Client: The target is large ribosomal subunit protein bL9 from Cytophaga hutchinsonii.

Target sequence: MEVILKEDIKGLGYKNDLVQVKAGYGNNFLIPRGYAINATVSAKKVVAENIKQAAHKAEKLKKDAVATSEKIAGLALEIAAKVGDTGKIFGAVTSLQISDALAKKGISVDRKKIAFKGDVKDAGEHTALIDLHKEVKVELKFTVVAE

Starting minibinder: SESSESDEEKYNEAMARIMARFDKVVAEKERRIGKGDEEKLAELEELEDEFFTKLPKADNAEDLQIYFMEFLEELLQ

The two are predicted to dock like this:
Amino acid sequence: MEVILKEDIKGLGYKNDLVQVKAGYGNNFLIPRGYAINATVSAKKVVAENIKQAAHKAEKLKKDAVATSEKIAGLALEIAAKVGDTGKIFGAVTSLQISDALAKKGISVDRKKIAFKGDVKDAGEHTALIDLHKEVKVELKFTVVAE
Amino acid sequence: SESSESDEEKYNEAMARIMARFDKVVAEKERRIGKGDEEKLAELEELEDEFFTKLPKADNAEDLQIYFMEFLEELLQ
């Protein structure tokens, strides 16, 4: 089935994208949760017109994302975690912790836009991938330190 | 073939069943954690997001069942 995304979905696409999905995935997950709608002919026309009318706002959003990426590229964050005798972390380092740390630096990033480059299981240096925009991605370096 | 009508029906039925069970299991886990433990609630949300990211990668009903079982194992640790 074909759907139009109502929001950015990690691993699938961005808001207003036209995506081909399995019917069960669309009908039992995407649509009931409000993540997508059926891509009817009328829905496609409405979305296409809305994109055209919002072109100036879309360019501003991209410019804002570029500015944010430049701020993030210059950062190095520390994230506190409980660390065992072997250097292993007890529990998980979450995207919410990264989002909160960025907010303390004056940078607002939705936790759902944050992914980790590899597993964060040990203390030390790690990298997060931040998806600010379709065309704007940035890496954030952070260090996990013992509480 | 993953494209046969019988395989599609099995996928659709598995997807419906799994999402219903997922909702119940997550709601119960949230109740046990309670609203005051933000760190554990954030960990639960990360497990949910990991599962959601795998859903579009499932080729058949067996993949869905495997991914849901993996989610349950992580949830109960």

Consultant: Every structure and binding outcome here is predicted from modelled complexes, not measured.

Client: In the binder, helix 1's Ala16 grazes target Asn28, while helix 2's Glu45 pairs with target Arg111 and Leu55 rests on target Tyr25 and Phe29. How do A16G, E45A and L55H affect the bound state?

Consultant: It is predicted to be greatly destabilised, with no reliable pose. Lost charge pairing, a polar group against aromatic rings or a glycine-loosened helix could each contribute.

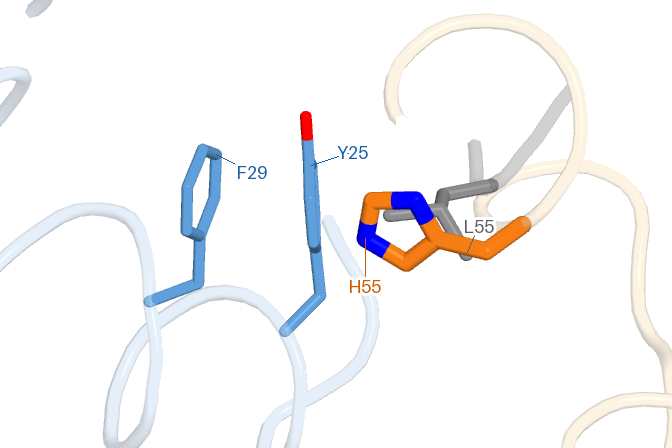
L55H beside target Tyr25 and Phe29, with the old side chain gray, the new orange and target residues blue. Dashes in these pictures mark polar contacts in a single prediction; some don't hold up in repeat predictions, and the text doesn't count them.

Client: Do N12H, A42L, P56V and A58Y leave affinity intact? The original residues respectively touch the target's Gly24 backbone, Thr94 and Leu96, Tyr25 and, faintly, Lys22.

Consultant: No, predicted affinity drops sharply. No dependable pose emerges, so contacts cannot identify the cause.

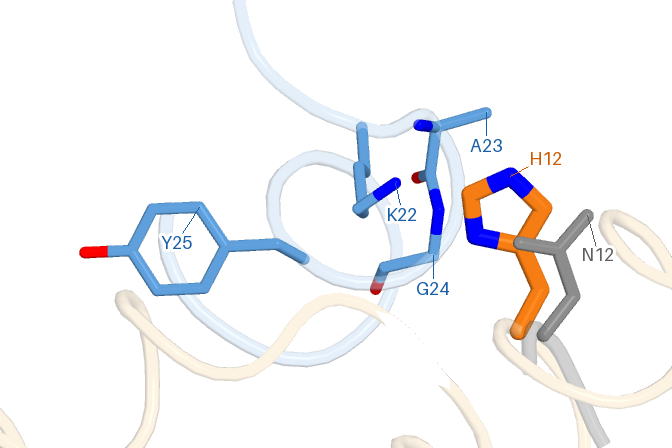
N12H laid onto the earlier pose, with target Lys22, Ala23, Gly24 and Tyr25.

Client: Binder Phe22 skims target Arg33, Phe52 lies against target Phe29, and loop residue Asp59 brushes target Lys22. True or false: F22Y, F52L and D59E change binding very little.

Consultant: False; predicted binding improves, making this the baseline. Those contacts persist, and target Lys10 gains a salt bridge from binder Asp49 and packing from Thr53, although binder Leu55 leaves target Phe29. The smaller leucine may let helix 2 settle differently, but no mutation is isolated.

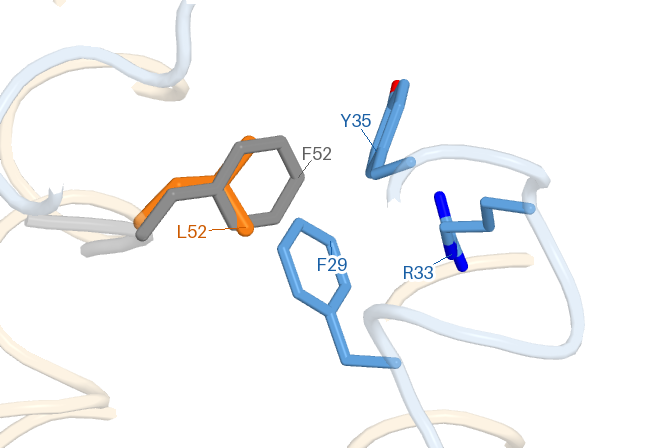
F52L with target Phe29, Arg33 and Tyr35.

Client: Binder Met19 covers target Phe29, and Pro56 meets target Tyr25. Is complex formation favoured or disfavoured by M19G and P56S?

Consultant: Disfavoured, in the model. Ser56 keeps its packing and hydrogen-bonds to target Gly11's backbone, but Gly19 hardly reaches Phe29. Neighbouring binder residues cover that ring, while packing on target Gly24 and Thr94 diminishes, perhaps outweighing the gains.

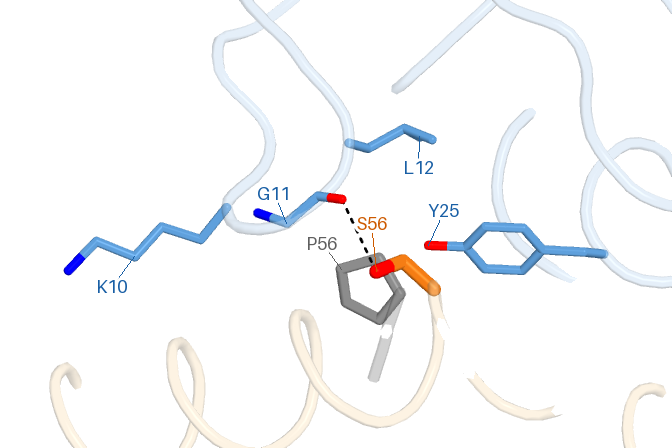
P56S with target Lys10, Gly11, Leu12 and Tyr25.

Client: What do D23K, R31A, R32E and P56S do to the bound state? Binder Asp23 pairs with target Arg33, Pro56 touches target Tyr25, and the two helix 1 arginines lack steady contacts.

Consultant: They strongly destabilise it in the prediction, leaving no trustworthy pose. Lys23 plausibly repels the arginine that aspartate attracts.

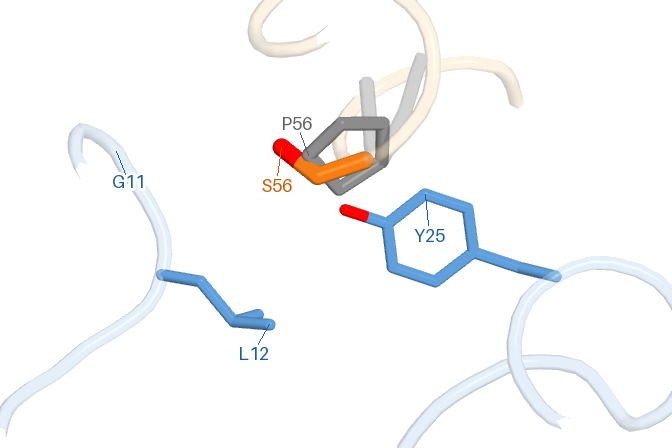
P56S with target Gly11, Leu12 and Tyr25.

Client: Binder Glu2, in a loop, and Glu48, in helix 2, have no lasting target contact. Do E2P and E48K leave affinity unchanged?

Consultant: No, computed affinity actually increases, and both are carried forward. Neither new residue engages the target steadily, so contacts don't explain the gain.

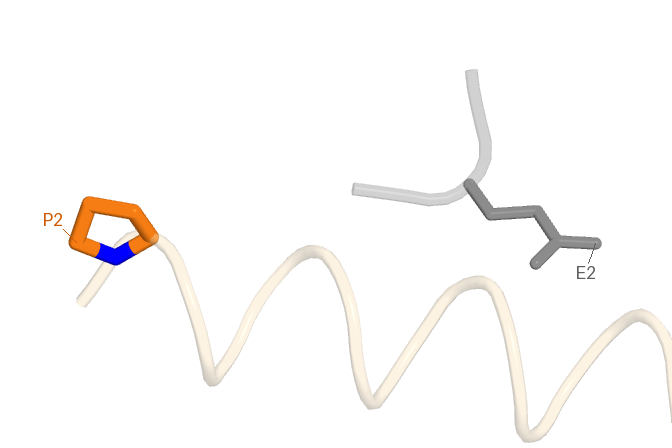
E2P, with the old binder laid onto the new pose and no target residue nearby.

Client: Along helix 2, Ala42 touches target Thr94 and Leu96, Glu46 hydrogen-bonds to target Ser95, and Asp49 bridges target Lys10 and Arg111. Helix 1's Ala16 grazes target Asn28. True or false: A16G, A42K, E46Q and D49S make little difference.

Consultant: False; predicted binding deteriorates greatly. Gly16 still grazes Asn28, but Lys42 and Gln46 disengage, Ser49 scarcely reaches Lys10, and binder Glu45 loses Arg111. Helix 2 seems to lose its polar grip.

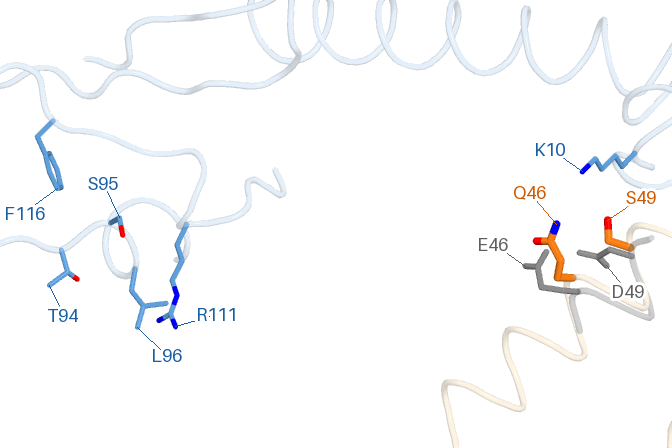
E46Q and D49S with target Lys10, Thr94, Ser95 and Arg111.

Client: In helix 1, Met15 nestles against target Gly24, Tyr25 and Asn28, and Met19 against target Phe29. Do M15H and M19G favour complex formation?

Consultant: It is predicted to be heavily disfavoured. His15 loses Asn28, although Gly19's backbone hydrogen-bonds to target Arg33. A rigid, polar ring probably fits this surface less well than flexible methionine.

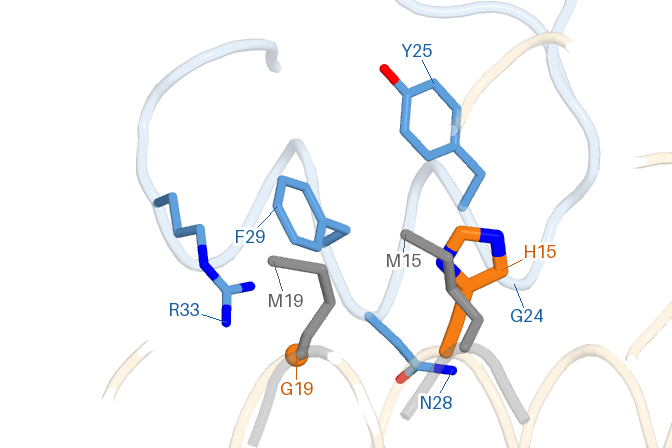
M15H and M19G with target Gly24, Tyr25, Asn28, Phe29 and Arg33.

Client: How would you characterise the impact of M15S, E43Y, E46Q and D49E? The old residues contact the target around Tyr25, Ala92, Ser95 and Lys10, respectively.

Consultant: The modelled bound state is greatly destabilised. Ser15 hydrogen-bonds to target Gly24 and Asn28 but abandons Tyr25, and Gln46 retains only its bond to target Ser95's backbone. Tyr43 and Glu49 keep their partners. The new hydrogen bonds apparently cannot replace the lost packing.

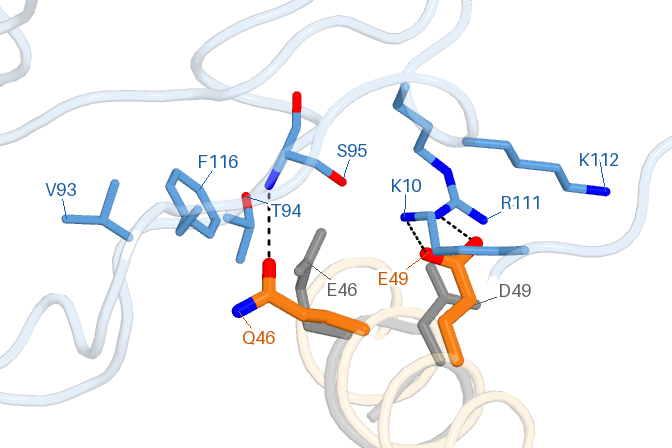
E46Q and D49E with target Lys10, Thr94, Ser95 and Arg111.

Client: Binder Asn12 hydrogen-bonds to target Gly24, Ala16 brushes target Asn28, and Glu45 pairs with target Arg111. Do N12V, A16Q and E45L preserve affinity?

Consultant: No, predicted affinity drops. Gln16 gains a hydrogen bond to Asn28, but nonpolar Val12 and Leu45 forfeit a hydrogen bond and a salt bridge, which may cost more in this pose.

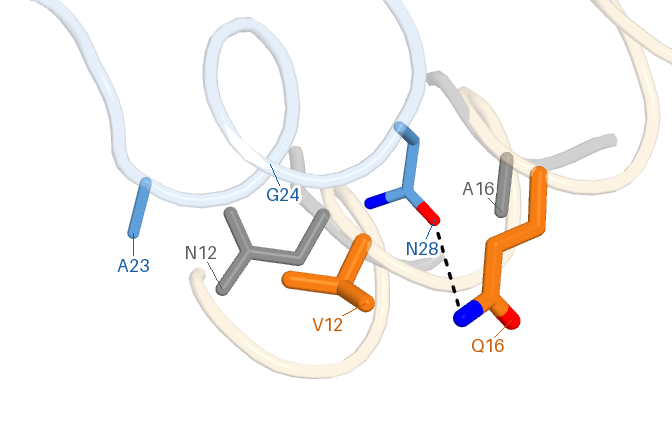
N12V and A16Q with target Ala23, Gly24 and Asn28.

Client: Binder Ala20 and Phe51 lack steady contacts, while Thr53 skims target Lys10 and Gly11. True or false: A20E, F51L and T53V change binding very little.

Consultant: True, as modelled, so the baseline stays. Val53 leans on Lys10, while Glu20 and Leu51 remain off the target, probably leaving the interface much the same.

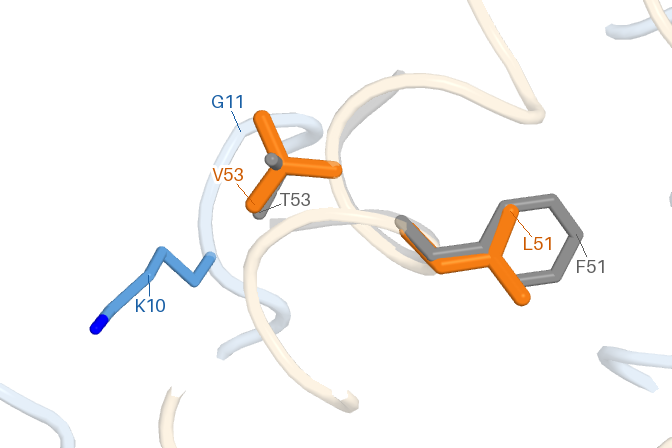
T53V and F51L with target Lys10 and Gly11.

Client: Is complex formation favoured or disfavoured by A42G, E43F, E46Q and D49S? These helix 2 positions touch the target around Leu96, Ala92, Ser95 and Lys10, respectively.

Consultant: The prediction is disfavoured. All four replacements make only glancing contacts, and binder Glu45 loses its salt bridge to target Arg111. Removing three acids likely weakens attraction to this basic patch.

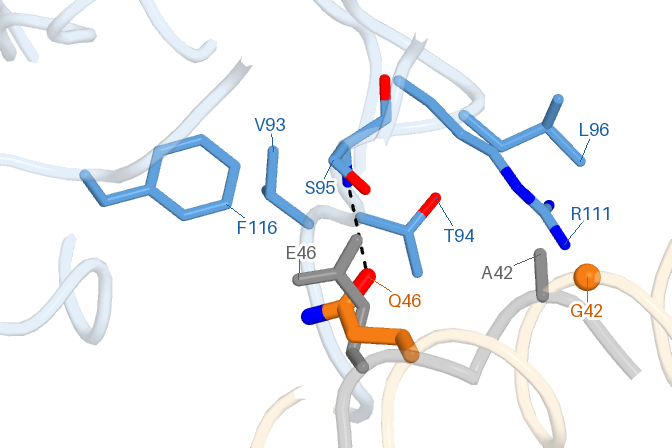
E46Q and A42G with target Thr94, Ser95, Leu96 and Arg111.

Client: Binder Met15 sits against target Gly24, Tyr25 and Asn28, and Asp23 pairs with target Arg33. How does the bound state respond to M15H and D23K?

Consultant: It is computed to be severely destabilised, without a credible pose. Poorer packing and charge repulsion are both plausible causes.

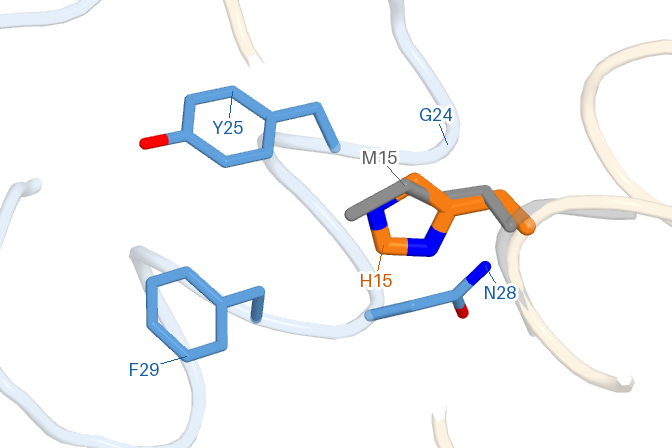
M15H with target Gly24, Tyr25, Asn28 and Phe29.

Client: Binder Met15 and Pro56 share target Tyr25, and Met19 covers target Phe29. Is affinity intact after M15H, M19G and P56S?

Consultant: No, expected affinity falls steeply, and the pose is uncertain. The earlier M19G and P56S mutant suffers less, which casts suspicion on His15, though the baselines differ.

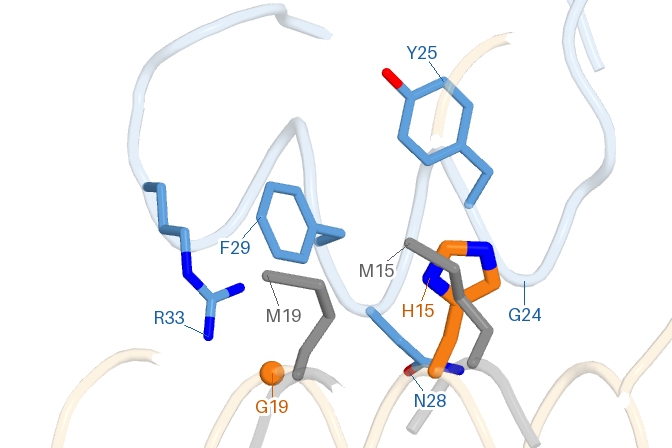
M15H and M19G with target Tyr25, Asn28, Phe29 and Arg33.

Client: Binder Met19 meets target Phe29, Glu45 bridges target Arg111, Thr53 grazes target Lys10 and Gly11, and Pro56 touches target Tyr25. True or false: M19G, E45K, T53V and P56S barely alter binding.

Consultant: False; predicted binding improves, and this mutant becomes the baseline. The pose shifts, with Lys45 forming a salt bridge to target Glu7 and a hydrogen bond to target Asp8's backbone. Gly19's backbone bonds to target Arg33, Val53 rests on Gly11, and Ser56 keeps Tyr25. Binder Met15 and Tyr22 now cover target Phe29, while Asn12 and Met15 release target Gly24.

Since M19G and P56S alone hurt an earlier baseline and T53V appears in a neutral mutant, the charge reversal may anchor the new pose, though nothing isolates it.

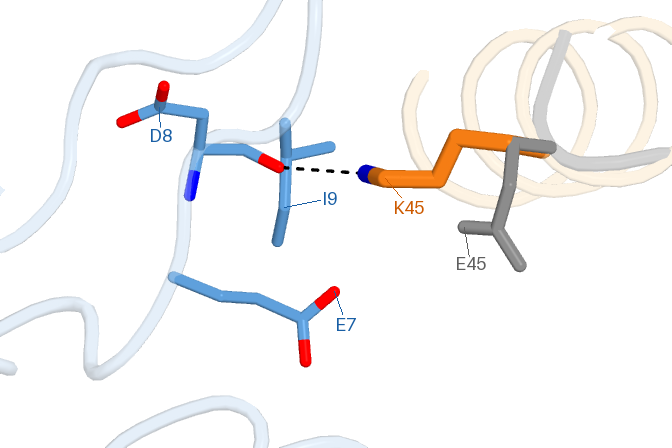
E45K with target Glu7, Asp8 and Ile9, the old binder laid onto the new pose.

Client: Now binder Lys48 brushes target Tyr35, Asp49 lies against target Ile9 and bonds to Lys10's backbone, and Glu59's backbone bonds to target Lys22. Do K48A, D49E and E59Q favour complex formation?

Consultant: They disfavour it in the model. Ala48 loses contact, Glu49 and Gln59 touch only lightly, and binder Lys45 lets go of target Glu7 and Asp8. Glutamate's extra length may fit poorly against the target loop in this pose.

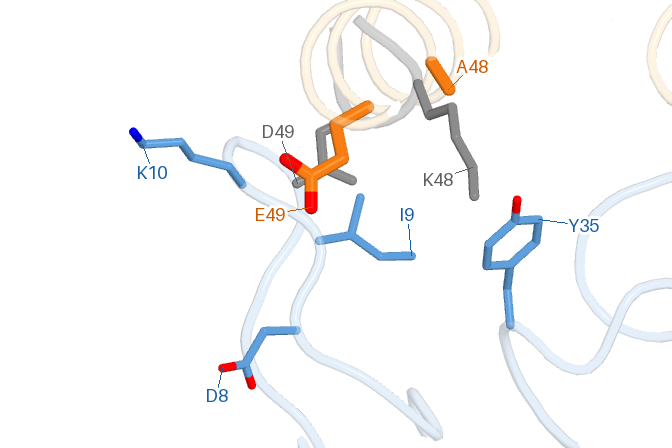
D49E and K48A with target Asp8, Ile9, Lys10 and Tyr35.

Client: Binder Asn12 skims target Gly24 and Asn28, while Lys45 holds target Glu7 and Asp8. What is the impact of N12H and K45Y?

Consultant: The predicted bound state is destabilised. His12 hydrogen-bonds to Asn28, Tyr45 lies against target Arg111, and helix 2 regains target Ser95 and Leu96. Those gains seemingly fail to offset losing the lysine's interactions.

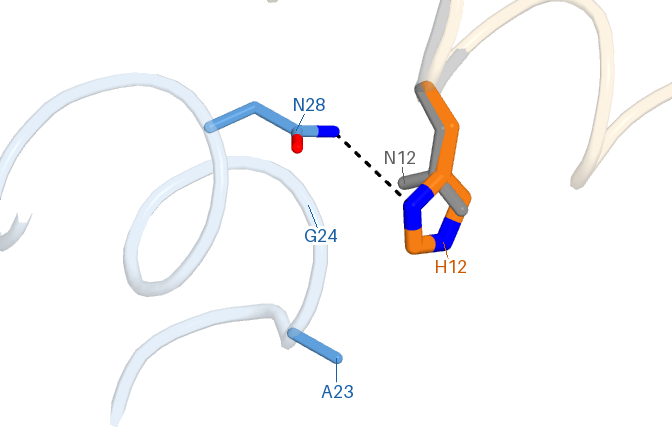
N12H with target Ala23, Gly24 and Asn28, the old binder laid onto the new pose.

Client: Do M15Y, K45Y and E59D leave affinity intact? Binder Met15 contacts target Tyr25, Asn28 and Phe29, Lys45 pairs with target Glu7, and Glu59 bonds to target Lys22.

Consultant: No, modelled affinity drops sharply. Tyr15 keeps those partners and adds target Gly24, and Asp59 forms a salt bridge with Lys22, but Tyr45 only grazes target Arg111 and Lys112. Binder Tyr11 and Phe51 lose target Gly24 and Phe29, respectively, suggesting that bulky Tyr15 displaces them.

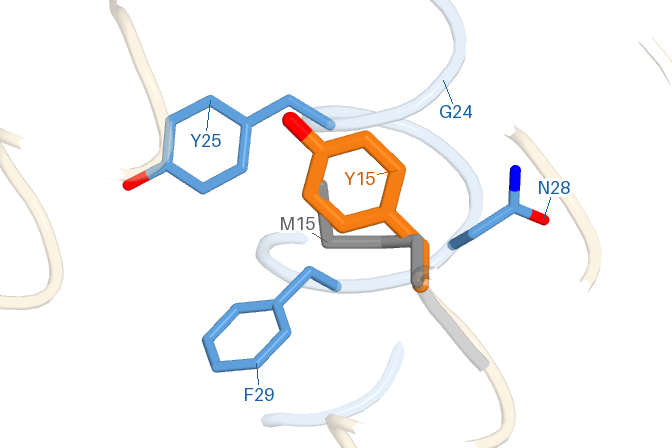
M15Y with target Gly24, Tyr25, Asn28 and Phe29, the old binder laid onto the new pose.

Client: Which design is best overall?

Consultant: The one carrying E2P, M19G, F22Y, E45K, E48K, F52L, T53V, P56S and D59E. It has a confidently modelled interface and is predicted to bind far better than the start.

Its sequence: SPSSESDEEKYNEAMARIGARYDKVVAEKERRIGKGDEEKLAELKELKDEFLVKLSKAENAEDLQIYFMEFLEELLQ

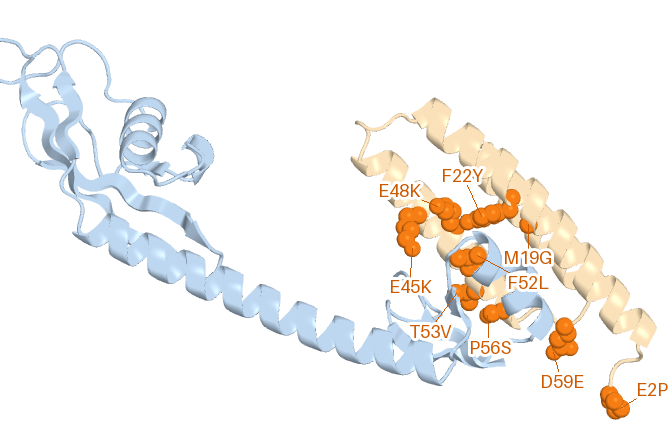
The final complex, with the target pale blue, the binder pale orange and side chains differing from the start as orange spheres.

Client: What does this target want from a binder?

Consultant: The predictions favour hydrophobic cover for target Tyr25 and Phe29, supplied by binder Met15, Tyr22, Phe51, Leu52 and Leu55. Around that core, they favour matched polar partners: Asp23 for target Arg33, Lys45 for target Glu7, and short Asp49 for target Lys10's backbone. Small binder residues at 19 and 56 are favoured only alongside Lys45 and Val53, in the shifted pose.

They argue against histidine, serine or tyrosine at binder position 15, lysine at 23, tyrosine at 45, and stripping helix 2 of its polar contacts without supplying new ones. Because the mutations come in groups, each of these preferences remains an inference.